# Reading a binding surface one mutation at a time

The target here is a restriction endonuclease from Streptomycetaceae, or possibly one domain of it. Enzymes of this class cut DNA.

Target sequence: MIGAHKVQRDPEDLLGTQSSRDRGPYEALVSAVLAWKSSHLDDCDHEQIALQMTAHARDLACDVHHHALLLPDHDGRRALAEVVLGDAERILAEPVEATAACVQDRARLIRALYARLDRLTAAFAPPA

The binder is a small helical protein of 78 residues.

Starting design: SPLFSAEKVKSILRELAEKNPRLEELIRDVIDLIEAKRGEPSFKREVARIMASFEKYLKKVAPRYVGLLRRAKRSLMA

Structure prediction before any mutation:
């Protein structure tokens, strides 16, 4: 079963060091974390994962913000990116806790930020 | 339950997309944002926040549809 234990084994390959370039490993981590029915990690492990996810979410939010600003003021994709950036501000302002819930909140945020980045950078050129 | 009238909200959003096809992709995106909040303790509050943000946008680009959107927001209050 894919679970949080994979993350504990040496997450360096999964967590990368930065930004959206490390997307594959972070998406795998997010999927594993969000599949938890109950976490078997100890508090130290929850805290470590949450800190890593917090740092990544901040980098991602910067990327999302940058791409949103490339769109016109009246673009709906920019408006929806601002919603998720507001989520990021609220969630990441909270202290990291050593809980599965804290890890899962950050995982949901990272998934939301990747979805926004995809909408903003679109492999397709949406009509004006 | 009235607390979970998100299906009514989504139905009204789909009605809006039918009336204004240029907004269809964006409205699907709004529905996806709503669904991403499902299961959270503050679901109703988060949906209201998303809808308020979308209303602000809609006032600028398609103001004649704001009334329809406000009907959707009222369904969250029921």
């Amino acid at each position: 079963m894919i679970g949080a234990h994979k993350v504990q084994r040496d997450p360096e390959d999964l967590l990368g060091t930065q930004s959206s370039r490390d997307r594959g490993p972070y998406e795998a981590l997010v999927s594993a974390v969000l599949a938890w029915k109950s976490s078997h990690l100890d508090d130290c492990d929850h805290e470590q994962i949450a800190l890593q996810m917090t740092a990544h979410a901040r980098d991602l939010a910067c990327d999302v913000h940058h791409h949103a600003l490339l769109l016109p003021d009246h673009d709906g994709r920019r408006a929806l990116a601002e919603v998720v950036l507001g989520d990021a501000e609220r969630i990441l302002a909270e202290p990291v806790e050593a809980t599965a819930a804290c890890v899962q909140d950050r995982a949901r945020l990272i998934r939301a930020l990747y979805a926004r980045l995809d909408r903003l950078t679109a492999a397709f050129a949406p009509p004006a | 339950s009235p607390l979970f009238s998100a299906e009514k909200v989504k139905s009204i959003l789909r009605e809006l997309a039918e009336k204004n096809p240029r907004l269809e992709e964006l409205i699907r995106d709004v529905i996806d944002l709503i669904e991403a909040k499902r299961g959270e303790p503050s679901f109703k509050r988060e949906v209201a926040r998303i809808m308020a943000s979308f209303e602000k946008y809609l006032k600028k680009v398609a103001p004649r549809y704001v009334g329809l959107l406000r009907r959707a927001k009222r369904s969250l209050m029921a």

Two of the binder's helices do most of the work. Helix 2 carries L26, D29, V30, D32, L33 and K37; helix 3 carries E46, R49 and Y57. They sit against a patch of the target with a greasy strip (A79, L80, V83, V84), a cluster of arginines (R90, R116, R119), an acidic residue, D87, and a loop at D73, H74 and D75.

In the starting design, binder L26, V30 and L33 rest on target L80. Binder D29 forms salt bridges with target R116 and R119, and D32 adds another to R119. Binder K37 and R49 both pair with target D87, while E46 pairs with R90. At the far end, binder Y57 lies against D75, G76 and A79 and hydrogen-bonds to the backbone of G76.

Everything below, structures and outcomes alike, is computed, not measured: each variant's complex was predicted and then judged at its interface. Each variant starts from the best design so far.

## 1. I50Y

This mutation sits on helix 3 of the binder, where I50 only grazed target V83. A tyrosine brings an aromatic ring and a hydroxyl group.

The variant ranked lower than the starting design, which remained the best design so far. Y50 did make more contact, resting on V83 and hydrogen-bonding to D87. But binder K37 lost its salt bridge with that same D87. A likely reason is that the new hydrogen bond did not make up for the lost charge pairing.

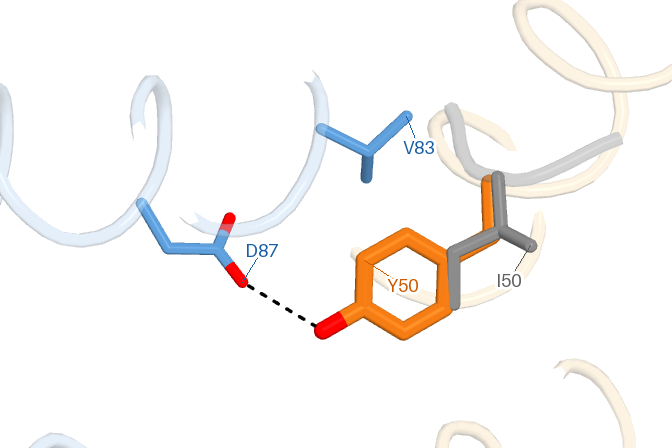
Close-up of I50Y with target residues V83 and D87; the old side chain is gray, the new one orange and the target blue. Dashes in these pictures mark polar contacts in a single prediction; the description keeps to bonds found in a majority of the models.

## 2. D32S and E46R

Two mutations came together. On helix 2, D32 formed a salt bridge with target R119, and serine removes its charge. On helix 3, E46 paired with target R90 while sitting close to the like-charged D87, and arginine reverses its charge.

The pair is expected to hurt binding, so neither mutation was carried forward. Neither new side chain held a steady contact with the target, and binder Y57 lost its hydrogen bond to the backbone of G76. Two salt bridges to target arginines disappeared, which probably contributed, but this variant cannot divide the blame.

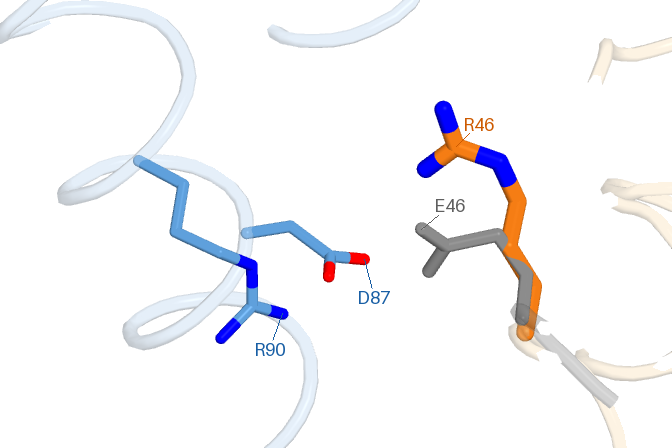
Close-up of E46R with target residues D87 and R90.

## 3. D29K and Y57W

Binder D29 touched target L80 and formed salt bridges with R116 and R119; lysine swaps its negative charge for a positive one. Y57, which lay on D75, G76 and A79 and hydrogen-bonded to the backbone of G76, became the larger tryptophan.

This variant ranked far lower, and the starting design stayed in front. The prediction no longer placed the binder with confidence, so no new contacts can be read. A lysine facing two arginines should repel them, a plausible cause, though the tryptophan may share the fault.

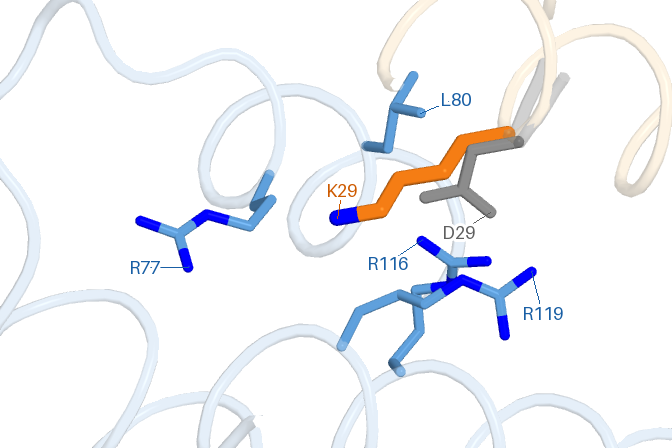
Close-up of D29K, laid onto the earlier design's pose, with target residues R77, L80, R116 and R119.

## 4. D29I

Here the same helix 2 position changed alone. Isoleucine could still offer a greasy surface to target L80, but it has no charge for R116 and R119.

The predicted loss was again large, and D29 was kept. The complex had no reliable placement, so the contacts of I29 are unknown. With only one mutation, the inference is cleaner: a nonpolar side chain probably cannot replace an acid beside two arginines.

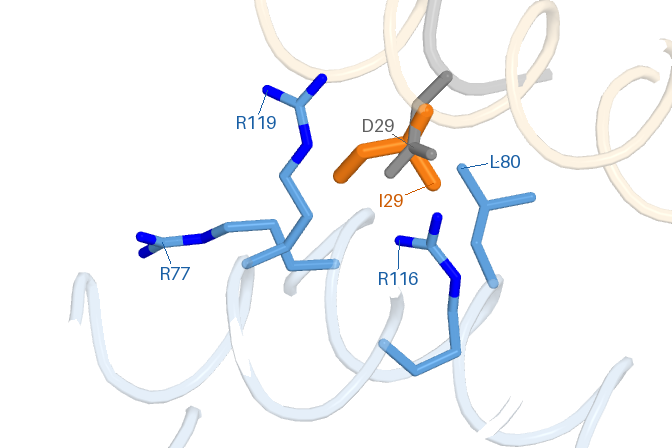
Close-up of D29I with target residues R77, L80, R116 and R119.

## 5. L26F and Y57Q

Binder L26, on helix 2, rested on target G76 and L80; phenylalanine is bulkier and aromatic. On helix 3, glutamine replaced Y57, keeping a polar group but giving up the ring that lay on D75, G76 and A79.

Together they ranked far below the best design so far, which did not change. The binding pose became too uncertain to interpret. Losing the aromatic surface at position 57 may have mattered, but the two effects cannot be separated here.

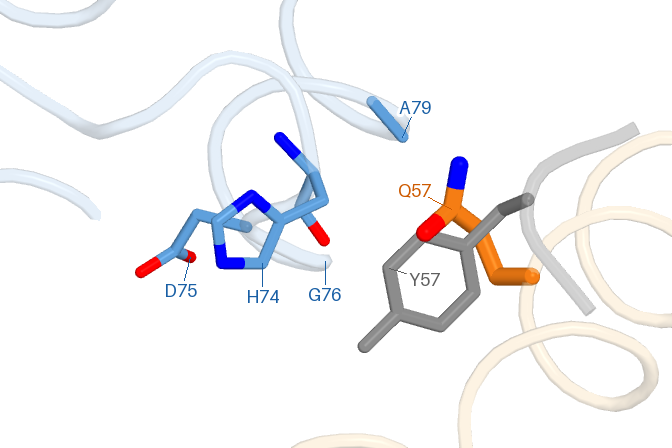
Close-up of Y57Q with target residues H74, D75, G76 and A79.

## 6. R49V

R49 sits on helix 3 of the binder. It formed a salt bridge with target D87 and lay along R90, despite the like charge there. Valine is shorter and uncharged.

The variant is expected to weaken binding, and R49 stayed. V49 found no steady partner on the target, and the hydrogen bond from binder Y57 to the backbone of G76 was also lost. The simplest inference is that valine cannot replace the charge pairing with D87.

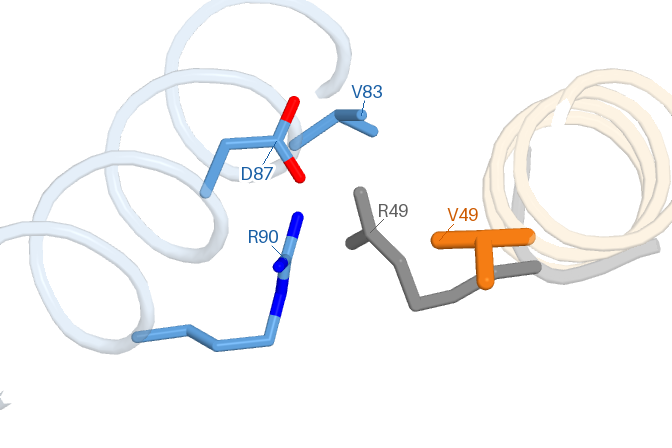
Close-up of R49V with target residues V83, D87 and R90.

## 7. L33Y

L33, on helix 2 of the binder, rested on target L80. Tyrosine is larger and combines a ring with a hydroxyl group.

This variant ranked higher than the starting design and became the best design so far, so Y33 was carried forward. The new side chain lay on target V84 and A112 and hydrogen-bonded to D87. Nearby, binder E25 gained contact with R119, D29 shifted its packing from L80 to R116, and Y57 added a hydrogen bond to the backbone of H74. Tyrosine's mix of greasy and polar character probably suits a spot where nonpolar residues border an acid.

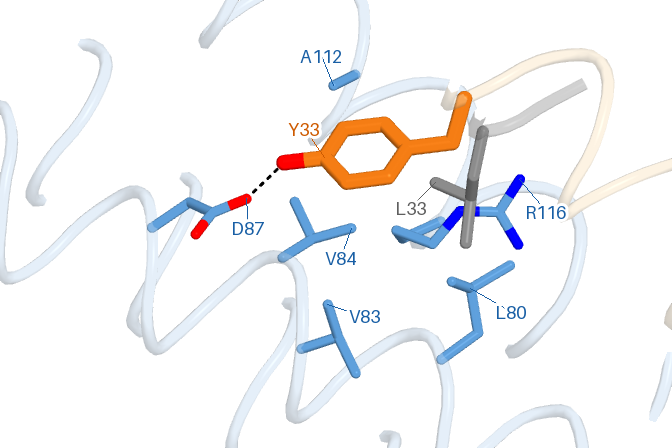
Close-up of L33Y with target residues L80, V83, V84, D87, A112 and R116.

## 8. D29W and Y57F

In the new background, binder D29 still formed salt bridges with target R116 and R119, and tryptophan replaces that charge with a large ring. Y57 hydrogen-bonded to the backbone of H74 and G76; phenylalanine keeps the ring but drops the hydroxyl group.

The pair ranked far lower, and the design with Y33 remained the reference. No trustworthy pose emerged. One mutation removes the charge and the other the hydrogen bonds, so either or both could be responsible.

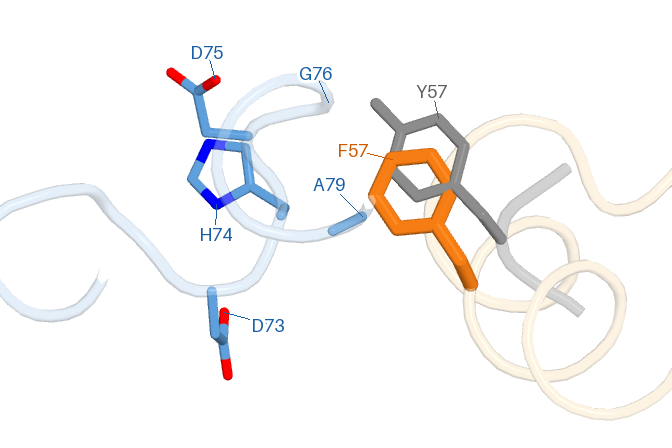
Close-up of Y57F with target residues D73, H74, D75, G76 and A79.

## 9. L26F

This time L26F came alone. The leucine still rested on target G76 and L80.

It ranked lower, though not drastically, and L26 was kept. F26 touched the same two residues, G76 and L80, so the contacts do not explain the drop. The larger ring may simply fit less well.

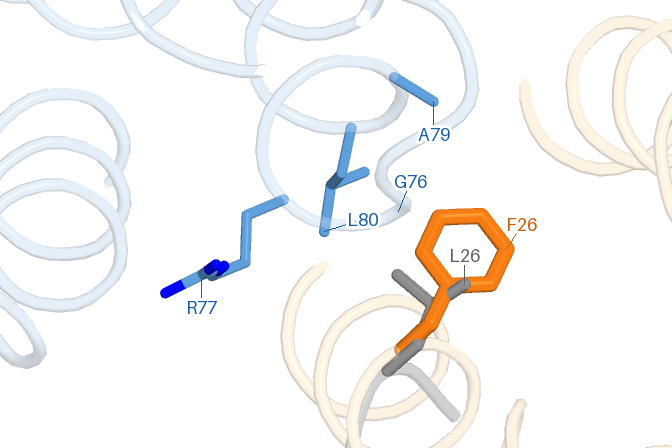
Close-up of L26F with target residues G76, R77, A79 and L80.

## 10. D29T

Threonine is smaller than isoleucine and has a hydroxyl group, but it still lacks the negative charge that D29 offered target R116 and R119.

The prediction was a severe loss, and D29 was retained. Again the binder could not be placed with confidence. A polar but neutral side chain seems to be no substitute for a charged one here.

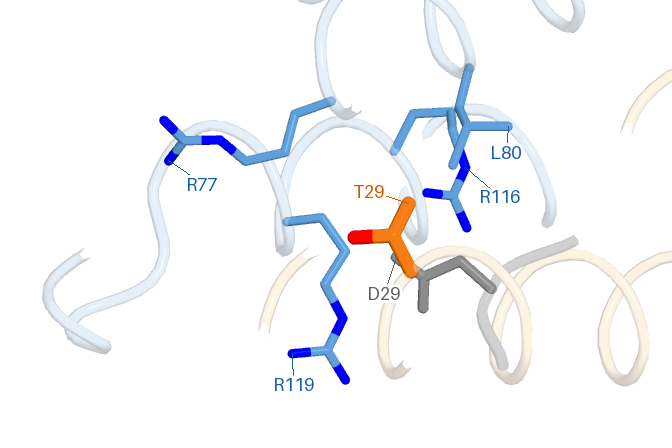
Close-up of D29T with target residues R77, L80, R116 and R119.

## 11. Y33F

This mutation takes a single hydroxyl group from binder Y33, which lay on target V84 and A112 and hydrogen-bonded to D87. The ring remains.

The variant ranked far lower, leaving Y33 in place. Its pose was too uncertain to show what F33 touches. Phenylalanine cannot make the side-chain hydrogen bond to D87, which is the likeliest reason, though the size of the drop is striking for so small a change.

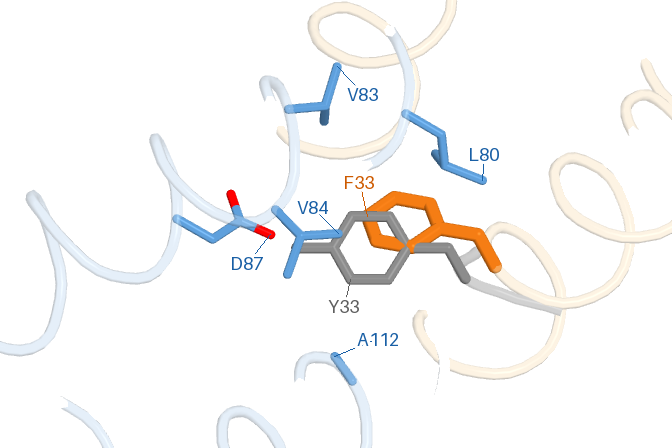
Close-up of Y33F with target residues L80, V83, V84, D87 and A112.

## 12. D29N and E46Q

Both mutations swap an acid for its neutral amide, with little change in size. D29 paired with target R116 and R119; E46 paired with R90 and sat close to D87.

The outcome was far worse, and both acids stayed. The predicted complex lost its confident placement. Since shape barely changed, lost charge is the natural suspect, but the variant does not show which site mattered more.

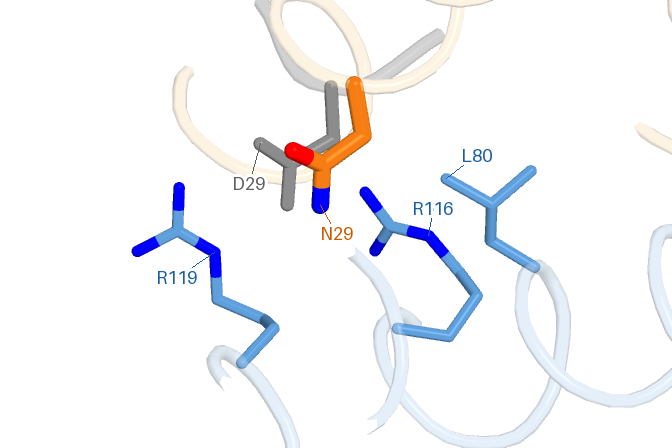
Close-up of D29N, laid onto the earlier design's pose, with target residues L80, R116 and R119.

## 13. Y33R

Arginine at position 33 gives up the ring that lay on target V84 and A112, and brings a positive charge near D87.

It is expected to hurt binding badly, so the tyrosine stayed. No dependable pose was found. On charge alone D87 might have welcomed an arginine; perhaps the charged group sits poorly against the nonpolar V84 and A112.

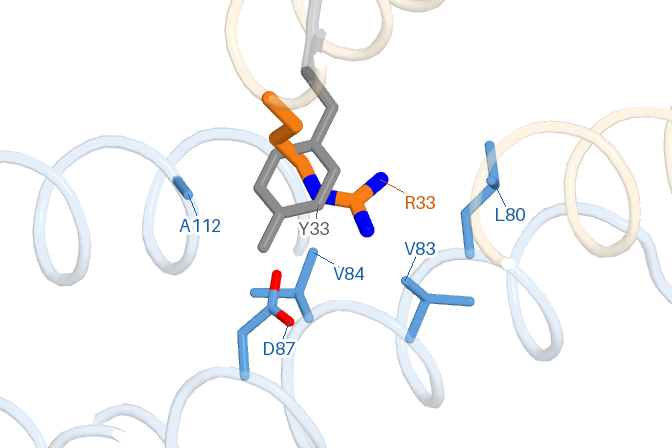
Close-up of Y33R with target residues L80, V83, V84, D87 and A112.

## 14. Y33L and E46F

Y33L restores the starting leucine, giving up the hydrogen bond to target D87. E46F replaces the acid that paired with R90 by a nonpolar ring.

This combination ranked about level with the best design so far, which was kept. The binder shifted on the target: L33 rested on L80, V84 and R116, and F46 on D87. Binder L26 gained contact with R77, D29 touched L80 again, and D32 formed a salt bridge with R119, while E25 lost its contact and salt bridge with R119. These gains and losses may roughly cancel, but neither mutation can be judged alone.

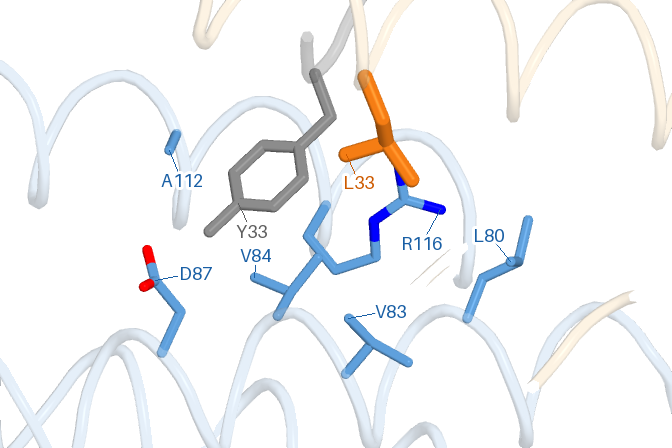
Close-up of Y33L with target residues L80, V83, V84, D87, A112 and R116.

## 15. Y33A and K60R

Alanine cuts Y33 back to a stub, far from filling the space against target V84 and A112. On helix 3, K60 rested on H74 and hydrogen-bonded to the backbone of D73; arginine keeps its positive charge.

The two together ranked far lower, and neither was adopted. The pose could not be trusted. Losing the large side chain at 33 is the more drastic change chemically, but K60R was not tested apart from it.

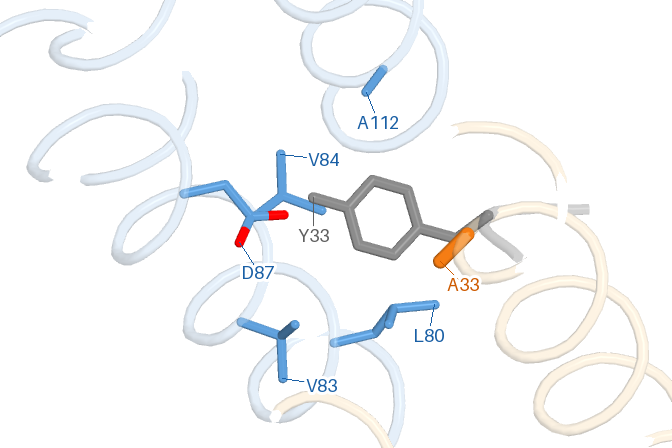
Close-up of Y33A with target residues L80, V83, V84, D87 and A112.

## 16. E25D

Binder E25, on helix 2, lay against target R119 and formed a salt bridge with it. Aspartate has the same charge on a shorter side chain.

The result was essentially unchanged, and E25 was kept. D25 made no steady contact with the target, probably because it is too short to reach. The contact with R119 from this position therefore seems to add little to the predicted binding.

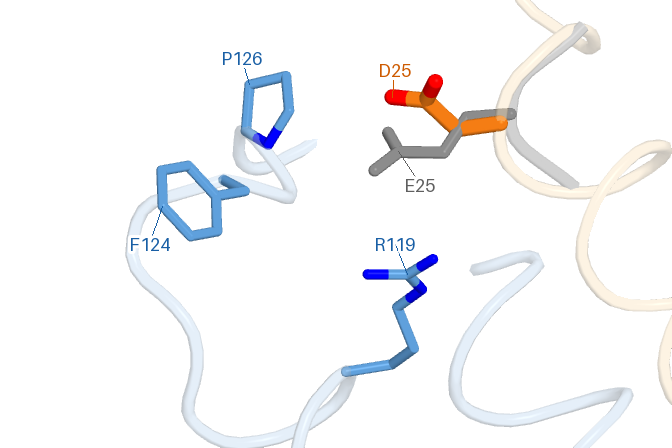
Close-up of E25D with target residues R119, F124 and P126.

## 17. E46R

Here the charge reversal at position 46 came alone. E46 paired with target R90, with the acidic D87 close by.

The variant ranked far lower, and E46 remained. The binder had no confident placement. Arginine could in principle attract D87, but it would repel R90, and that repulsion may dominate.

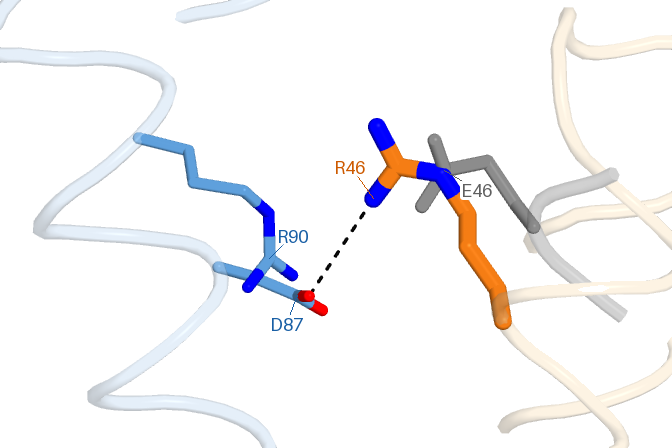
Close-up of E46R with target residues D87 and R90.

## 18. D32E and E40L

By this stage binder D32, on helix 2, had no steady contact with the target; glutamate is the same acid with a longer reach. In the loop that follows, E40 lay on target R108 and formed a salt bridge with it, and leucine gives up that charge.

The pair ranked higher, and both mutations entered the best design so far. L40 still rested on R108, while E32 only brushed R116. Why this helped is not clear from the contacts, since a salt bridge was lost. Leucine's nonpolar surface may suit the spot, but the credit belongs to the pair.

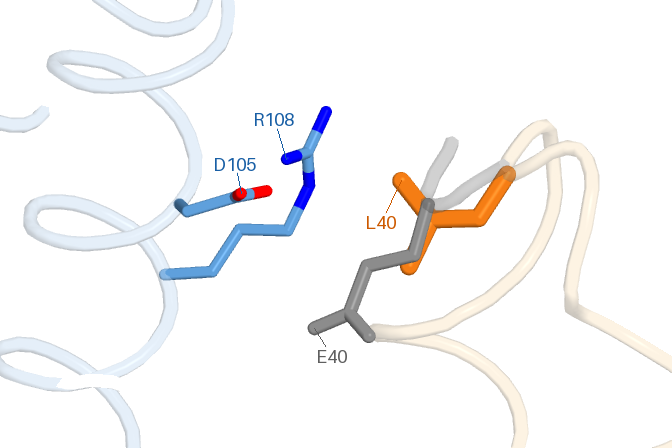
Close-up of E40L with target residues D105 and R108.

## 19. D29R and R49K

D29R reverses the charge that paired with target R116 and R119. R49K keeps a positive charge on helix 3, where R49 lay along R90.

This variant ranked far lower and was not carried forward. Its pose was unreliable. An arginine facing two arginines should be repelled, which fits the other losses at position 29, although R49K may have contributed.

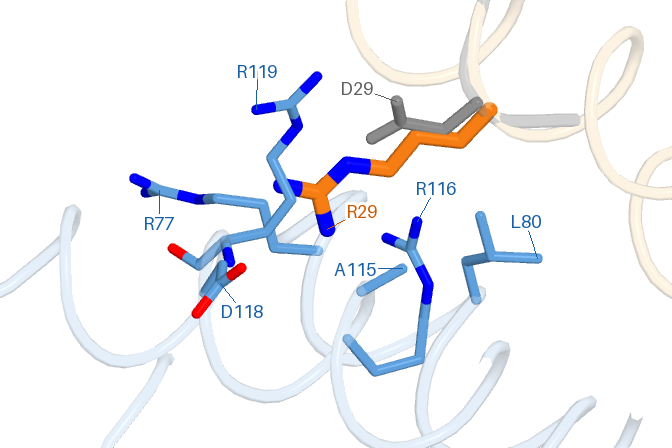
Close-up of D29R, laid onto the earlier design's pose, with target residues R77, L80, A115, R116, D118 and R119.

## The final design

The overall best is the design from variant 18. It differs from the start by L33Y, D32E and E40L, and ranks higher than the start, with a confidently predicted interface.

Final design: SPLFSAEKVKSILRELAEKNPRLEELIRDVIEYIEAKRGLPSFKREVARIMASFEKYLKKVAPRYVGLLRRAKRSLMA

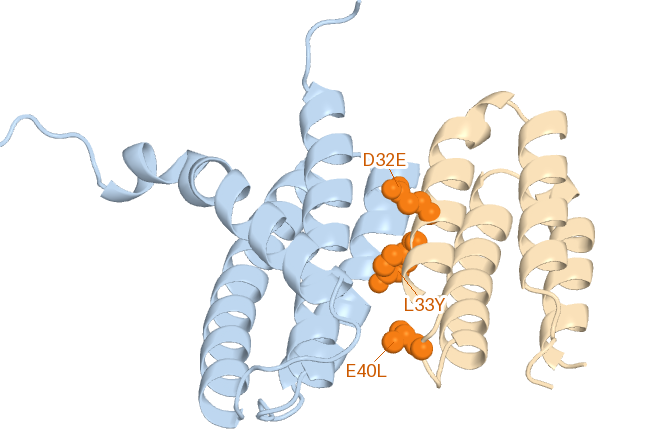
The whole final complex, with the target in pale blue, the binder in pale orange and the side chains that differ from the start as orange spheres.

## What this target wants from a binder

The predictions favor an acid at binder position 29, facing target R116 and R119. Isoleucine and threonine each failed there alone, and every other replacement failed in company. Aspartate is the only residue that held up, so neutral and positive side chains are best avoided.

Position 33 favors tyrosine, which touches V84 and A112 while hydrogen-bonding to D87. Phenylalanine and arginine alone were far worse. Leucine is less clear: it ranked below tyrosine in the starting design, yet drew level when paired with E46F.

Near target D87 and R90, arginine at binder position 46 is a poor choice, while the tie with phenylalanine leaves open whether an acid is required. At 49, arginine is favored over valine; lysine was seen only in a failed pair. At 26, leucine is favored over phenylalanine beside G76 and L80, and at 50 isoleucine is favored over tyrosine.

Y57 appears valuable for its ring and its hydrogen bonds to the loop backbone, but its replacements were always tested with another mutation, so that lesson is tentative. At the edges there is more freedom: position 25 tolerates a shorter acid, and a leucine at 40 beside R108 is favored together with glutamate at 32.

The broader pattern is to match the arginines with acid, give the greasy strip well-fitted nonpolar surface, and meet D87 with a hydrogen bond or a positive charge. More contacts do not guarantee a better design: I50Y gained some and still ranked lower.